# Tuning a nanobody against a MarR family regulator

We began with a nanobody of 115 residues that had no settled place on its target, a DNA-binding MarR family transcriptional regulator from Desulfobotulus. Nothing was measured in a lab: the structures were computed, and each effect was judged from how the modelled complex scored.

The target sequence, possibly one domain of the protein: MPSYQNFIVFLLAKANQKAQGVLKRYLKPYGLTPVQGLVLEALYNEATLTAGEIGKRLLLDNATVSGVLERLSEAGWIHKTGDTEDRRVIRVSLTRMAMDHQKMLHGDREKVSQEILAPFSHEERIILKRLLRDLYLENDR

The starting nanobody: QVQLQESGGGLVQAGGSLRLSCAVSGITISDYNMYWYRQAPGKQRELVAIINKDGDTKYADSAKGRFTISRDNTKNTVYLQMDNLKPEDTAVYYCNARQADANYWGQGTQVTVSS

Structure prediction before any mutation:
Amino acid sequence: MPSYQNFIVFLLAKANQKAQGVLKRYLKPYGLTPVQGLVLEALYNEATLTAGEIGKRLLLDNATVSGVLERLSEAGWIHKTGDTEDRRVIRVSLTRMAMDHQKMLHGDREKVSQEILAPFSHEERIILKRLLRDLYLENDR
Amino acid sequence: QVQLQESGGGLVQAGGSLRLSCAVSGITISDYNMYWYRQAPGKQRELVAIINKDGDTKYADSAKGRFTISRDNTKNTVYLQMDNLKPEDTAVYYCNARQADANYWGQGTQVTVSS
């Protein structure tokens, strides 16, 4: 194995590329991208959020959130509502179609996890998730 | 008024095939995601197949490899081709159209698979 293939940045990049590819395949029948799926997951967890709250929950910048919300609204997954007098506050809620797909999308998220993690034992999966969380957090607890 | 009319059900022997049709009026299906569901006696309704407005498909595990959903937007019709049928496929099959808050159901067509 070439030494650059043991480099942590290479390993993370290739692992992420594989994970994103699996998620994209599972989401394609819904017309959703991975980031769109992530926004829906946040809304399934909290019934209504502002665009700003979505960005904070998901560590996404305002331009990304705005573009994702526009496409989700156009595709019939969310309603953008809010103060008609103050465009700076946009509240986001799920459409009936989106709510009806919650169970299906949750099941697909589990299948995505199982496919990505298939090579690993139960104990290895726990350790991997912990190490990955520790890696991306700015302040280790 | 929006109507979804299923047809093509019936009695078939195990290993046989049926093609279900769902003729739609009152909406243009090109703007809708289309679904087939089924419900066996005493069981909850379950998803069988999805075809989104772009033509991408998804199948329940029980249907993969045996069933094919398709759409013909010019005829405003959705199809479910069912091959290698098994007795456990016996159910009422429903067509469903969804977009945003709109949710339209057909009346269903009975499929019965005998051994």
């Amino acid at each position: 194995m070439p030494s650059y293939q043991n480099f942590i940045v290479f390993l993370l990049a290739k692992a992420n590329q594989k994970a994103q590819g699996v998620l994209k395949r599972y989401l394609k029948p819904y017309g959703l991208t991975p980031v769109q799926g992530l926004v829906l997951e946040a809304l399934y967890n909290e019934a209504t959020l502002t665009a700003g709250e979505i960005g904070k929950r998901l560590l996404l910048d305002n331009a990304t959130v705005s573009g994702v919300l526009e496409r989700l609204s156009e595709a019939g997954w969310i309603h953008k509502t809010g103060d008609t007098e103050d465009r700076r506050v946009i509240r986001v809620s799920l459409t009936r179609m989106a709510m009806d797909h919650q169970k299906m999308l949750h099941g697909d998220r589990e299948k995505v996890s199982q496919e990505i993690l298939a090579p690993f034992s139960h104990e290895e999966r726990i350790i991997l998730k912990r190490l990955l969380r520790d890696l991306y957090l700015e302040n280790d607890r | 008024q929006v109507q979804l009319q299923e047809s093509g059900g019936g009695l078939v022997q195990a290993g046989g095939s049926l093609r279900l049709s769902c003729a739609v009026s009152g909406i243009t299906i090109s703007d809708y995601n289309m679904y087939w569901y089924r419900q066996a006696p005493g069981k909850q309704r379950e998803l069988v197949a999805i075809i989104n407005k772009d033509g991408d498909t998804k199948y329940a595990d029980s249907a993969k490899g045996r069933f094919t959903i398709s759409r013909d937007n010019t005829k405003n019709t959705v199809y479910l081709q069912m091959d290698n049928l098994k007795p456990e496929d016996t159910a009422v099959y429903y067509c469903n159209a969804r977009q945003a808050d709109a949710n339209y159901w057909g009346q269903g067509t009975q499929v019965t698979v005998s051994s």

Numbering runs sequentially along each chain and follows no antibody scheme. Every swap was made in the binder, and every trial was compared with the best design so far, which we'll call the baseline.

## Trial 1: Y35I, N52D and D56S

With Y35I in CDR1 and N52D and D56S in CDR2, predicted affinity fell. An aromatic ring gave way to a branched side chain, and a negative charge moved from position 56 to 52. Neither design could be placed reliably on the target, so contacts offered no explanation, and the starting design remained the baseline.

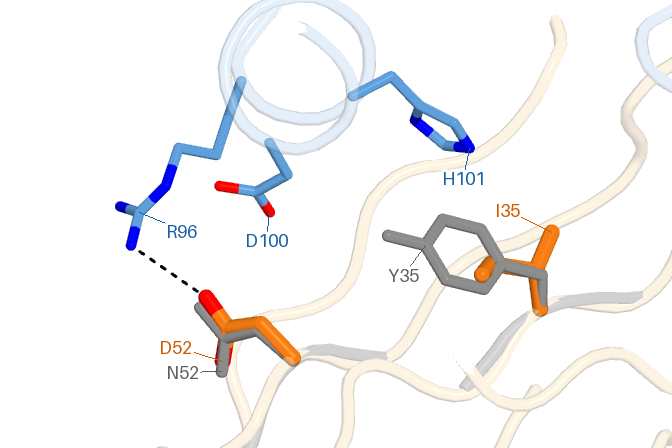
N52D and Y35I near target R96, D100 and H101, with the old binder laid onto the new pose, old side chains in gray, new ones in orange and target residues in blue. Only one of the repeated predictions is pictured each time, with dashes for its possible hydrogen bonds; the discussion ignores those that don't recur across predictions.

## Trial 2: I50V, T57Y and R98H

Next came I50V and T57Y in CDR2 with R98H in CDR3, and the trio scored below the baseline. These swaps trimmed a hydrophobic side chain, added a bulky ring and largely removed a positive charge. With the docking uncertain before and after, we couldn't tell which mattered, and none was kept.

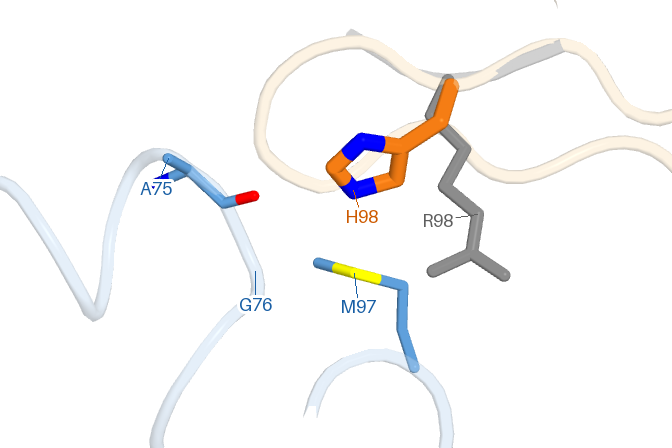
R98H near target A75, G76 and M97, with the old binder laid onto the new pose.

## Trial 3: N52Y

N52Y, alone in CDR2, was predicted to be damaging. A small amide became a large aromatic group, but there was still no dependable picture of the complex to say why that hurt. The asparagine stayed.

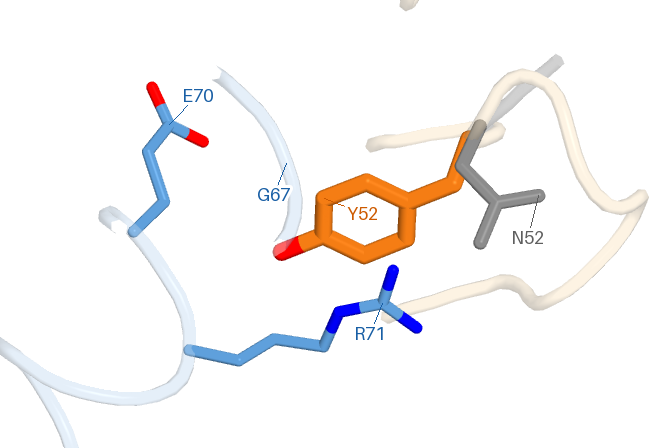
N52Y near target G67, E70 and R71, with the old binder superimposed on the new pose.

## Trial 4: D56E, Q99I and D101S

Combining D56E in CDR2 with Q99I and D101S in CDR3 made predicted affinity fall. One acid grew longer, another disappeared, and a polar side chain turned hydrophobic. The binder's position remained unresolved, leaving the loss unexplained and the baseline unchanged.

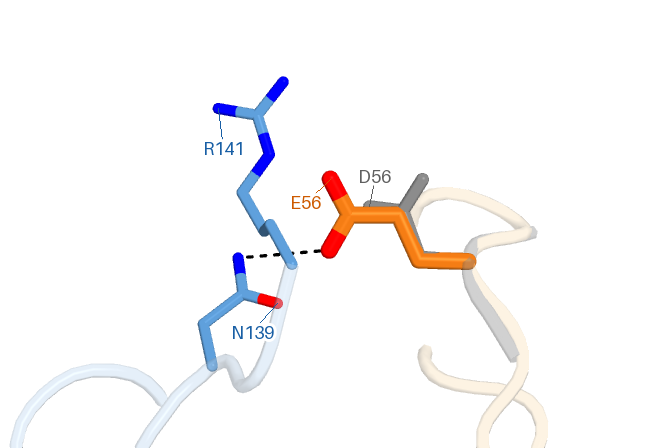
D56E near target N139 and R141, with the old binder laid onto the new pose.

## Trial 5: A100G

A100G, in CDR3, scored far above the baseline. With just one methyl group removed, the nanobody took up a well-defined position on a mostly helical face of the target. The new glycine only grazed target E74 and A75, so its own contacts hardly accounted for the gain. Perhaps the methyl had been in the way, or perhaps glycine let the loop adopt a backbone shape that alanine disfavors. A100G was carried forward.

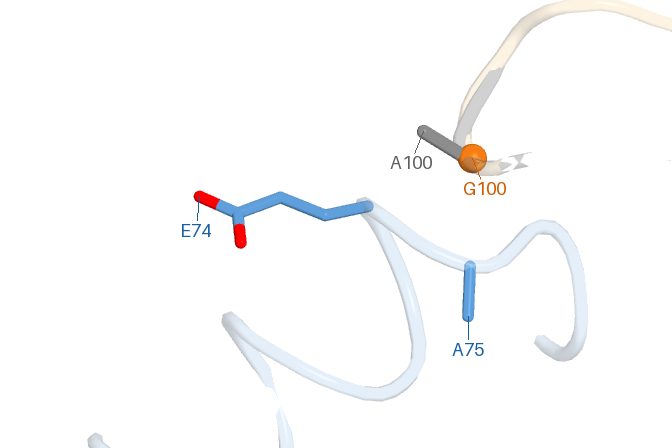
A100G beside target E74 and A75, with the old binder superimposed on the new pose.

## Trial 6: T57F, K58R and G100H

Together, T57F and K58R in CDR2 and G100H in CDR3 were predicted to be severely damaging. In the baseline, binder T57 had brushed target P29, while binder K58 lay against target P29, Y30 and D108, forming a salt bridge with that aspartate. Binder G100 had sat lightly by target E74 and A75.

After the swaps, the model could no longer place the nanobody with confidence. Arginine preserved the charge, but all three residues grew, so crowding was a plausible cause. No single swap could be blamed, and all were dropped.

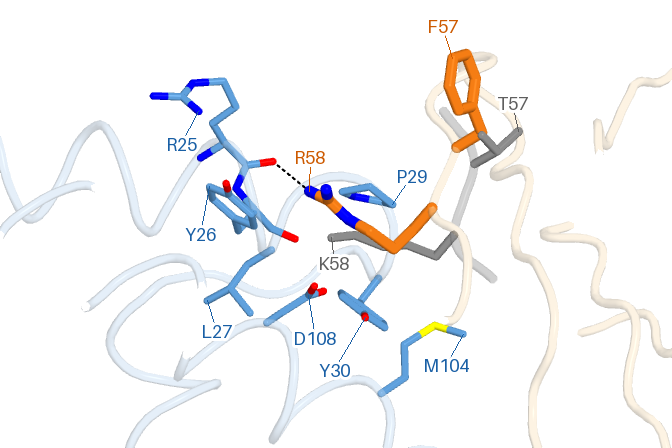
K58R and T57F with target R25, Y26, L27, P29, Y30, M104 and D108.

## Trial 7: K58V

With K58V alone, predicted affinity fell sharply. Consider what that CDR2 lysine had offered: a long hydrocarbon stem to rest against target P29 and Y30, and a positive tip to pair with target D108. Valine is short and uncharged, and the variant had no clear docking position. Losing both reach and charge was the likely reason, and the baseline kept K58.

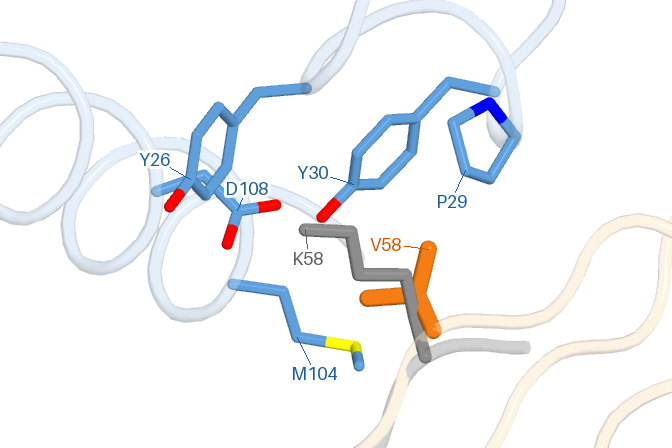
K58V with target Y26, P29, Y30, M104 and D108.

## Trial 8: G100E

Back in CDR3, G100E scored far below the baseline. Where glycine had skimmed target E74 and A75, glutamate left no trustworthy pose. Repulsion from target E74 may have contributed. But remember that neutral alanine had also done much worse than glycine here, so a need for space or backbone freedom fitted the evidence better than charge alone. The glycine stayed.

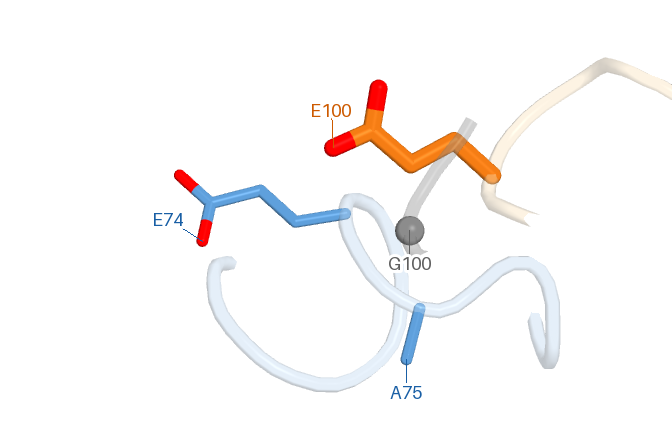
G100E beside target E74 and A75.

## Trial 9: Y35L

The CDR1 swap Y35L was predicted to be highly damaging. The tyrosine had made only glancing contact with target H101, yet with leucine the whole placement became uncertain. So slight a contact didn't explain so large a loss. The ring may have supported neighboring binder side chains in a way leucine couldn't, and Y35 was retained.

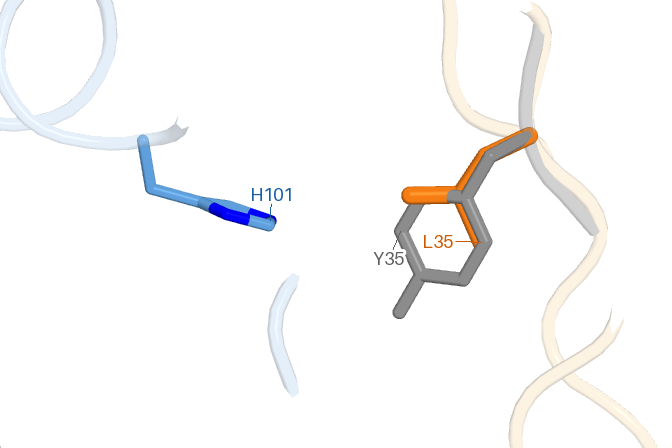
Y35L near target H101, with the variant laid onto the earlier design's pose.

## Trial 10: D101T

When CDR3 received D101T, predicted affinity rose sharply. The aspartate had lightly touched target S73 and E74; threonine did the same and also just reached target G76. Since the contacts changed so little, charge was the more likely explanation: a neutral side chain would relieve repulsion from target E74. D101T joined A100G in the baseline.

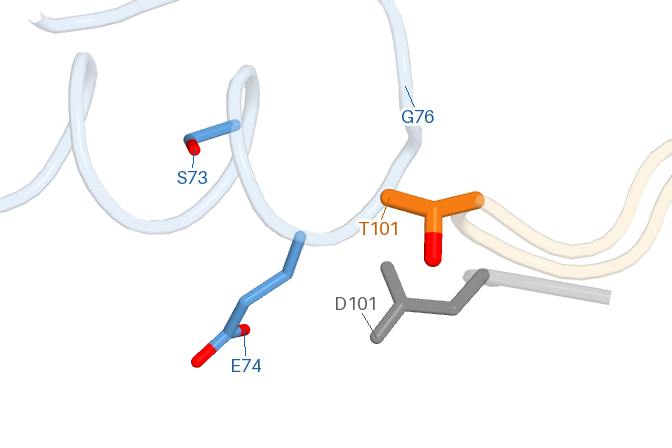
D101T with target S73, E74 and G76.

## Trial 11: D56G

D56G, in CDR2, scored far below the new baseline. The aspartate had rested against target K28 and P29 and formed a salt bridge with the lysine. Glycine has no side chain for either job, and the nanobody lost its defined position. A looser loop might have added to the cost. The swap was discarded.

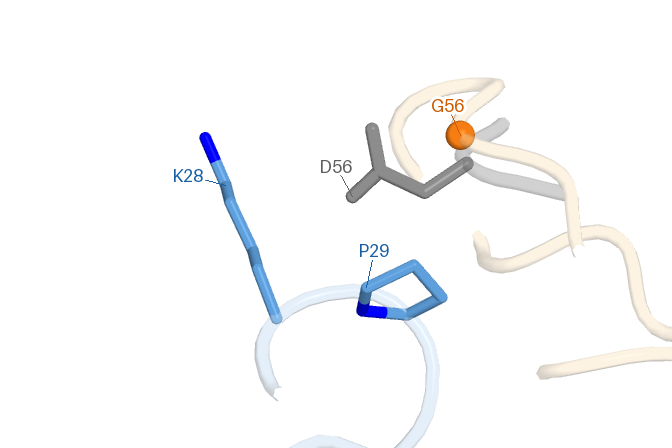
D56G beside target K28 and P29.

## Trial 12: Y59K

Further along CDR2, Y59K was predicted to be tolerated, scoring about level with the baseline. Tyrosine and lysine each made only marginal contact with target M104. Trading a ring for a positive charge to so little effect suggested a position on the fringe of the interface. The swap wasn't carried forward.

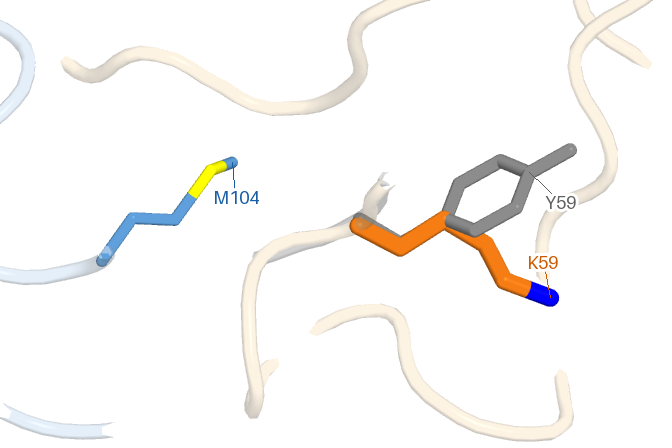
Y59K near target M104.

## Trial 13: D56A

D56A sent predicted affinity steeply down. This time there was a pose to inspect: alanine still lay against target P29, but the packing and salt bridge with target K28 were gone. Elsewhere, binder framework residue R45 lost its packing against target R96.

Alanine doesn't loosen a backbone as glycine does, so the two results together pointed to the missing aspartate side chain, probably its pairing with target K28. The baseline kept D56.

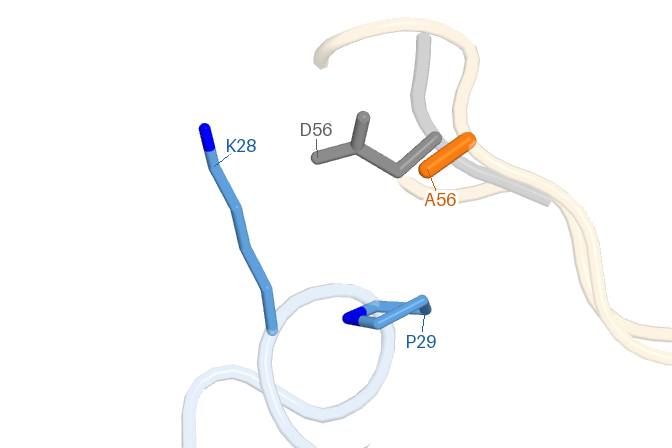
D56A beside target K28 and P29.

## Trial 14: N33F, Y59S and Q99R

One swap in each CDR, N33F, Y59S and Q99R, made a combination predicted to be advantageous. In CDR1, N33 had made no consistent contact, whereas F33 settled against target Y30 and G31. Binder S59 grazed target M104 as the tyrosine had, and binder position 99 had no lasting contact before or after.

The surroundings shifted too. Binder Y35 now pressed against target H101, and binder K58 against target M104. Two hydrogen bonds to the target's backbone were lost, from binder N52 to target P29 and from binder K58 to target Y26.

It was tempting to credit the phenylalanine, since a flat ring suits a tyrosine and the open surface beside a glycine, but no variant isolated it. All three swaps entered the baseline.

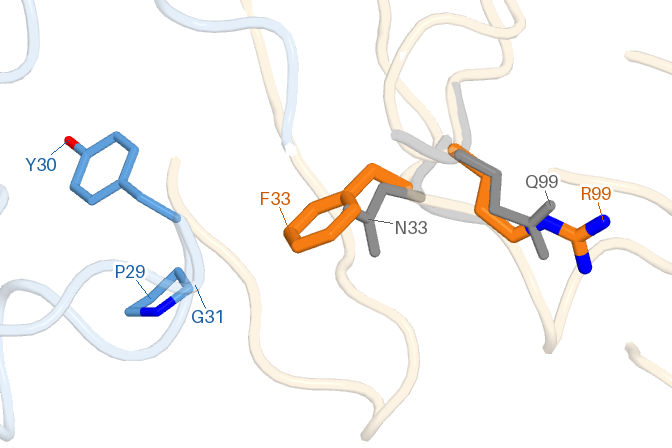
N33F and Q99R, shown with target P29, Y30 and G31.

## Trial 15: R98F

R98F, in CDR3, left predicted affinity essentially unchanged. Arginine had leaned on target M97; phenylalanine kept that contact and added target G76, while binder Y35 gained a hydrogen bond to target H101. The extra contacts brought no clear benefit. Apparently either arginine's stem or an aromatic ring could cover the methionine, and the baseline kept R98.

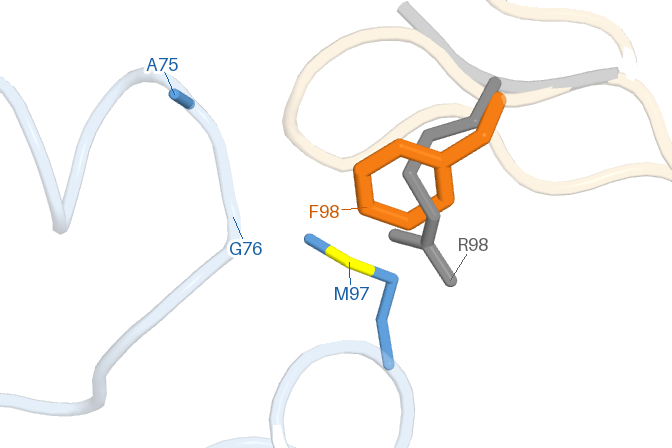
R98F with target A75, G76 and M97.

## The design with N33F, Y59S, Q99R, A100G and D101T

The best design was the one from trial 14, which scored far above the start and had a confidently predicted interface.

Its sequence: QVQLQESGGGLVQAGGSLRLSCAVSGITISDYFMYWYRQAPGKQRELVAIINKDGDTKSADSAKGRFTISRDNTKNTVYLQMDNLKPEDTAVYYCNARRGTANYWGQGTQVTVSS

In the model, binder F33, I50, N52, D56 and K58 gathered around the target stretch from K28 to G31, with N52 hydrogen-bonding to the backbone of target K28. Binder K58 kept its salt bridge to target D108. Binder D56 still lay against target K28 and P29, though its earlier salt bridge wasn't evident here.

The framework took part as well. Binder Y37 hydrogen-bonded to target D100, binder R45 formed a salt bridge with that same acid, binder L47 covered target H101 and M104, and binder D61 paired with target K111. Like charges remained close in two places: binder R45 by target R96, and binder K64 by target K111.

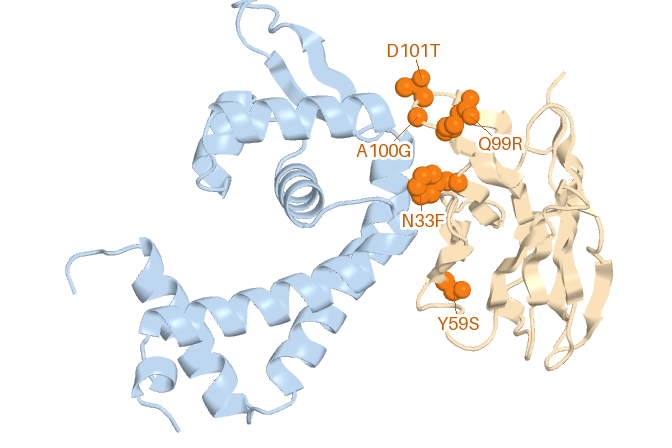
The whole final complex, with the target in pale blue, the binder in pale orange and side chains that differ from the start as orange spheres.

## What this target wants from a binder

The predictions favored two charged anchors in the binder's CDR2: aspartate at 56 beside target K28, and lysine at 58 reaching past target P29 and Y30 to D108. In CDR1 they favored tyrosine at 35 and, less certainly, phenylalanine at 33. In CDR3, facing target E74, they preferred glycine at 100 and a neutral threonine at 101.

Binder position 59 looked permissive, and 98 accepted arginine or phenylalanine against target M97. Framework positions 37, 45, 47 and 61 supplied polar and hydrophobic contacts, but they were never varied, so their importance went untested.

What the predictions argued against was cutting either CDR2 anchor down to a small neutral residue, exchanging the ring at 35 for leucine, adding a side chain at 100, or presenting an acid at 100 or 101 to the target's E74.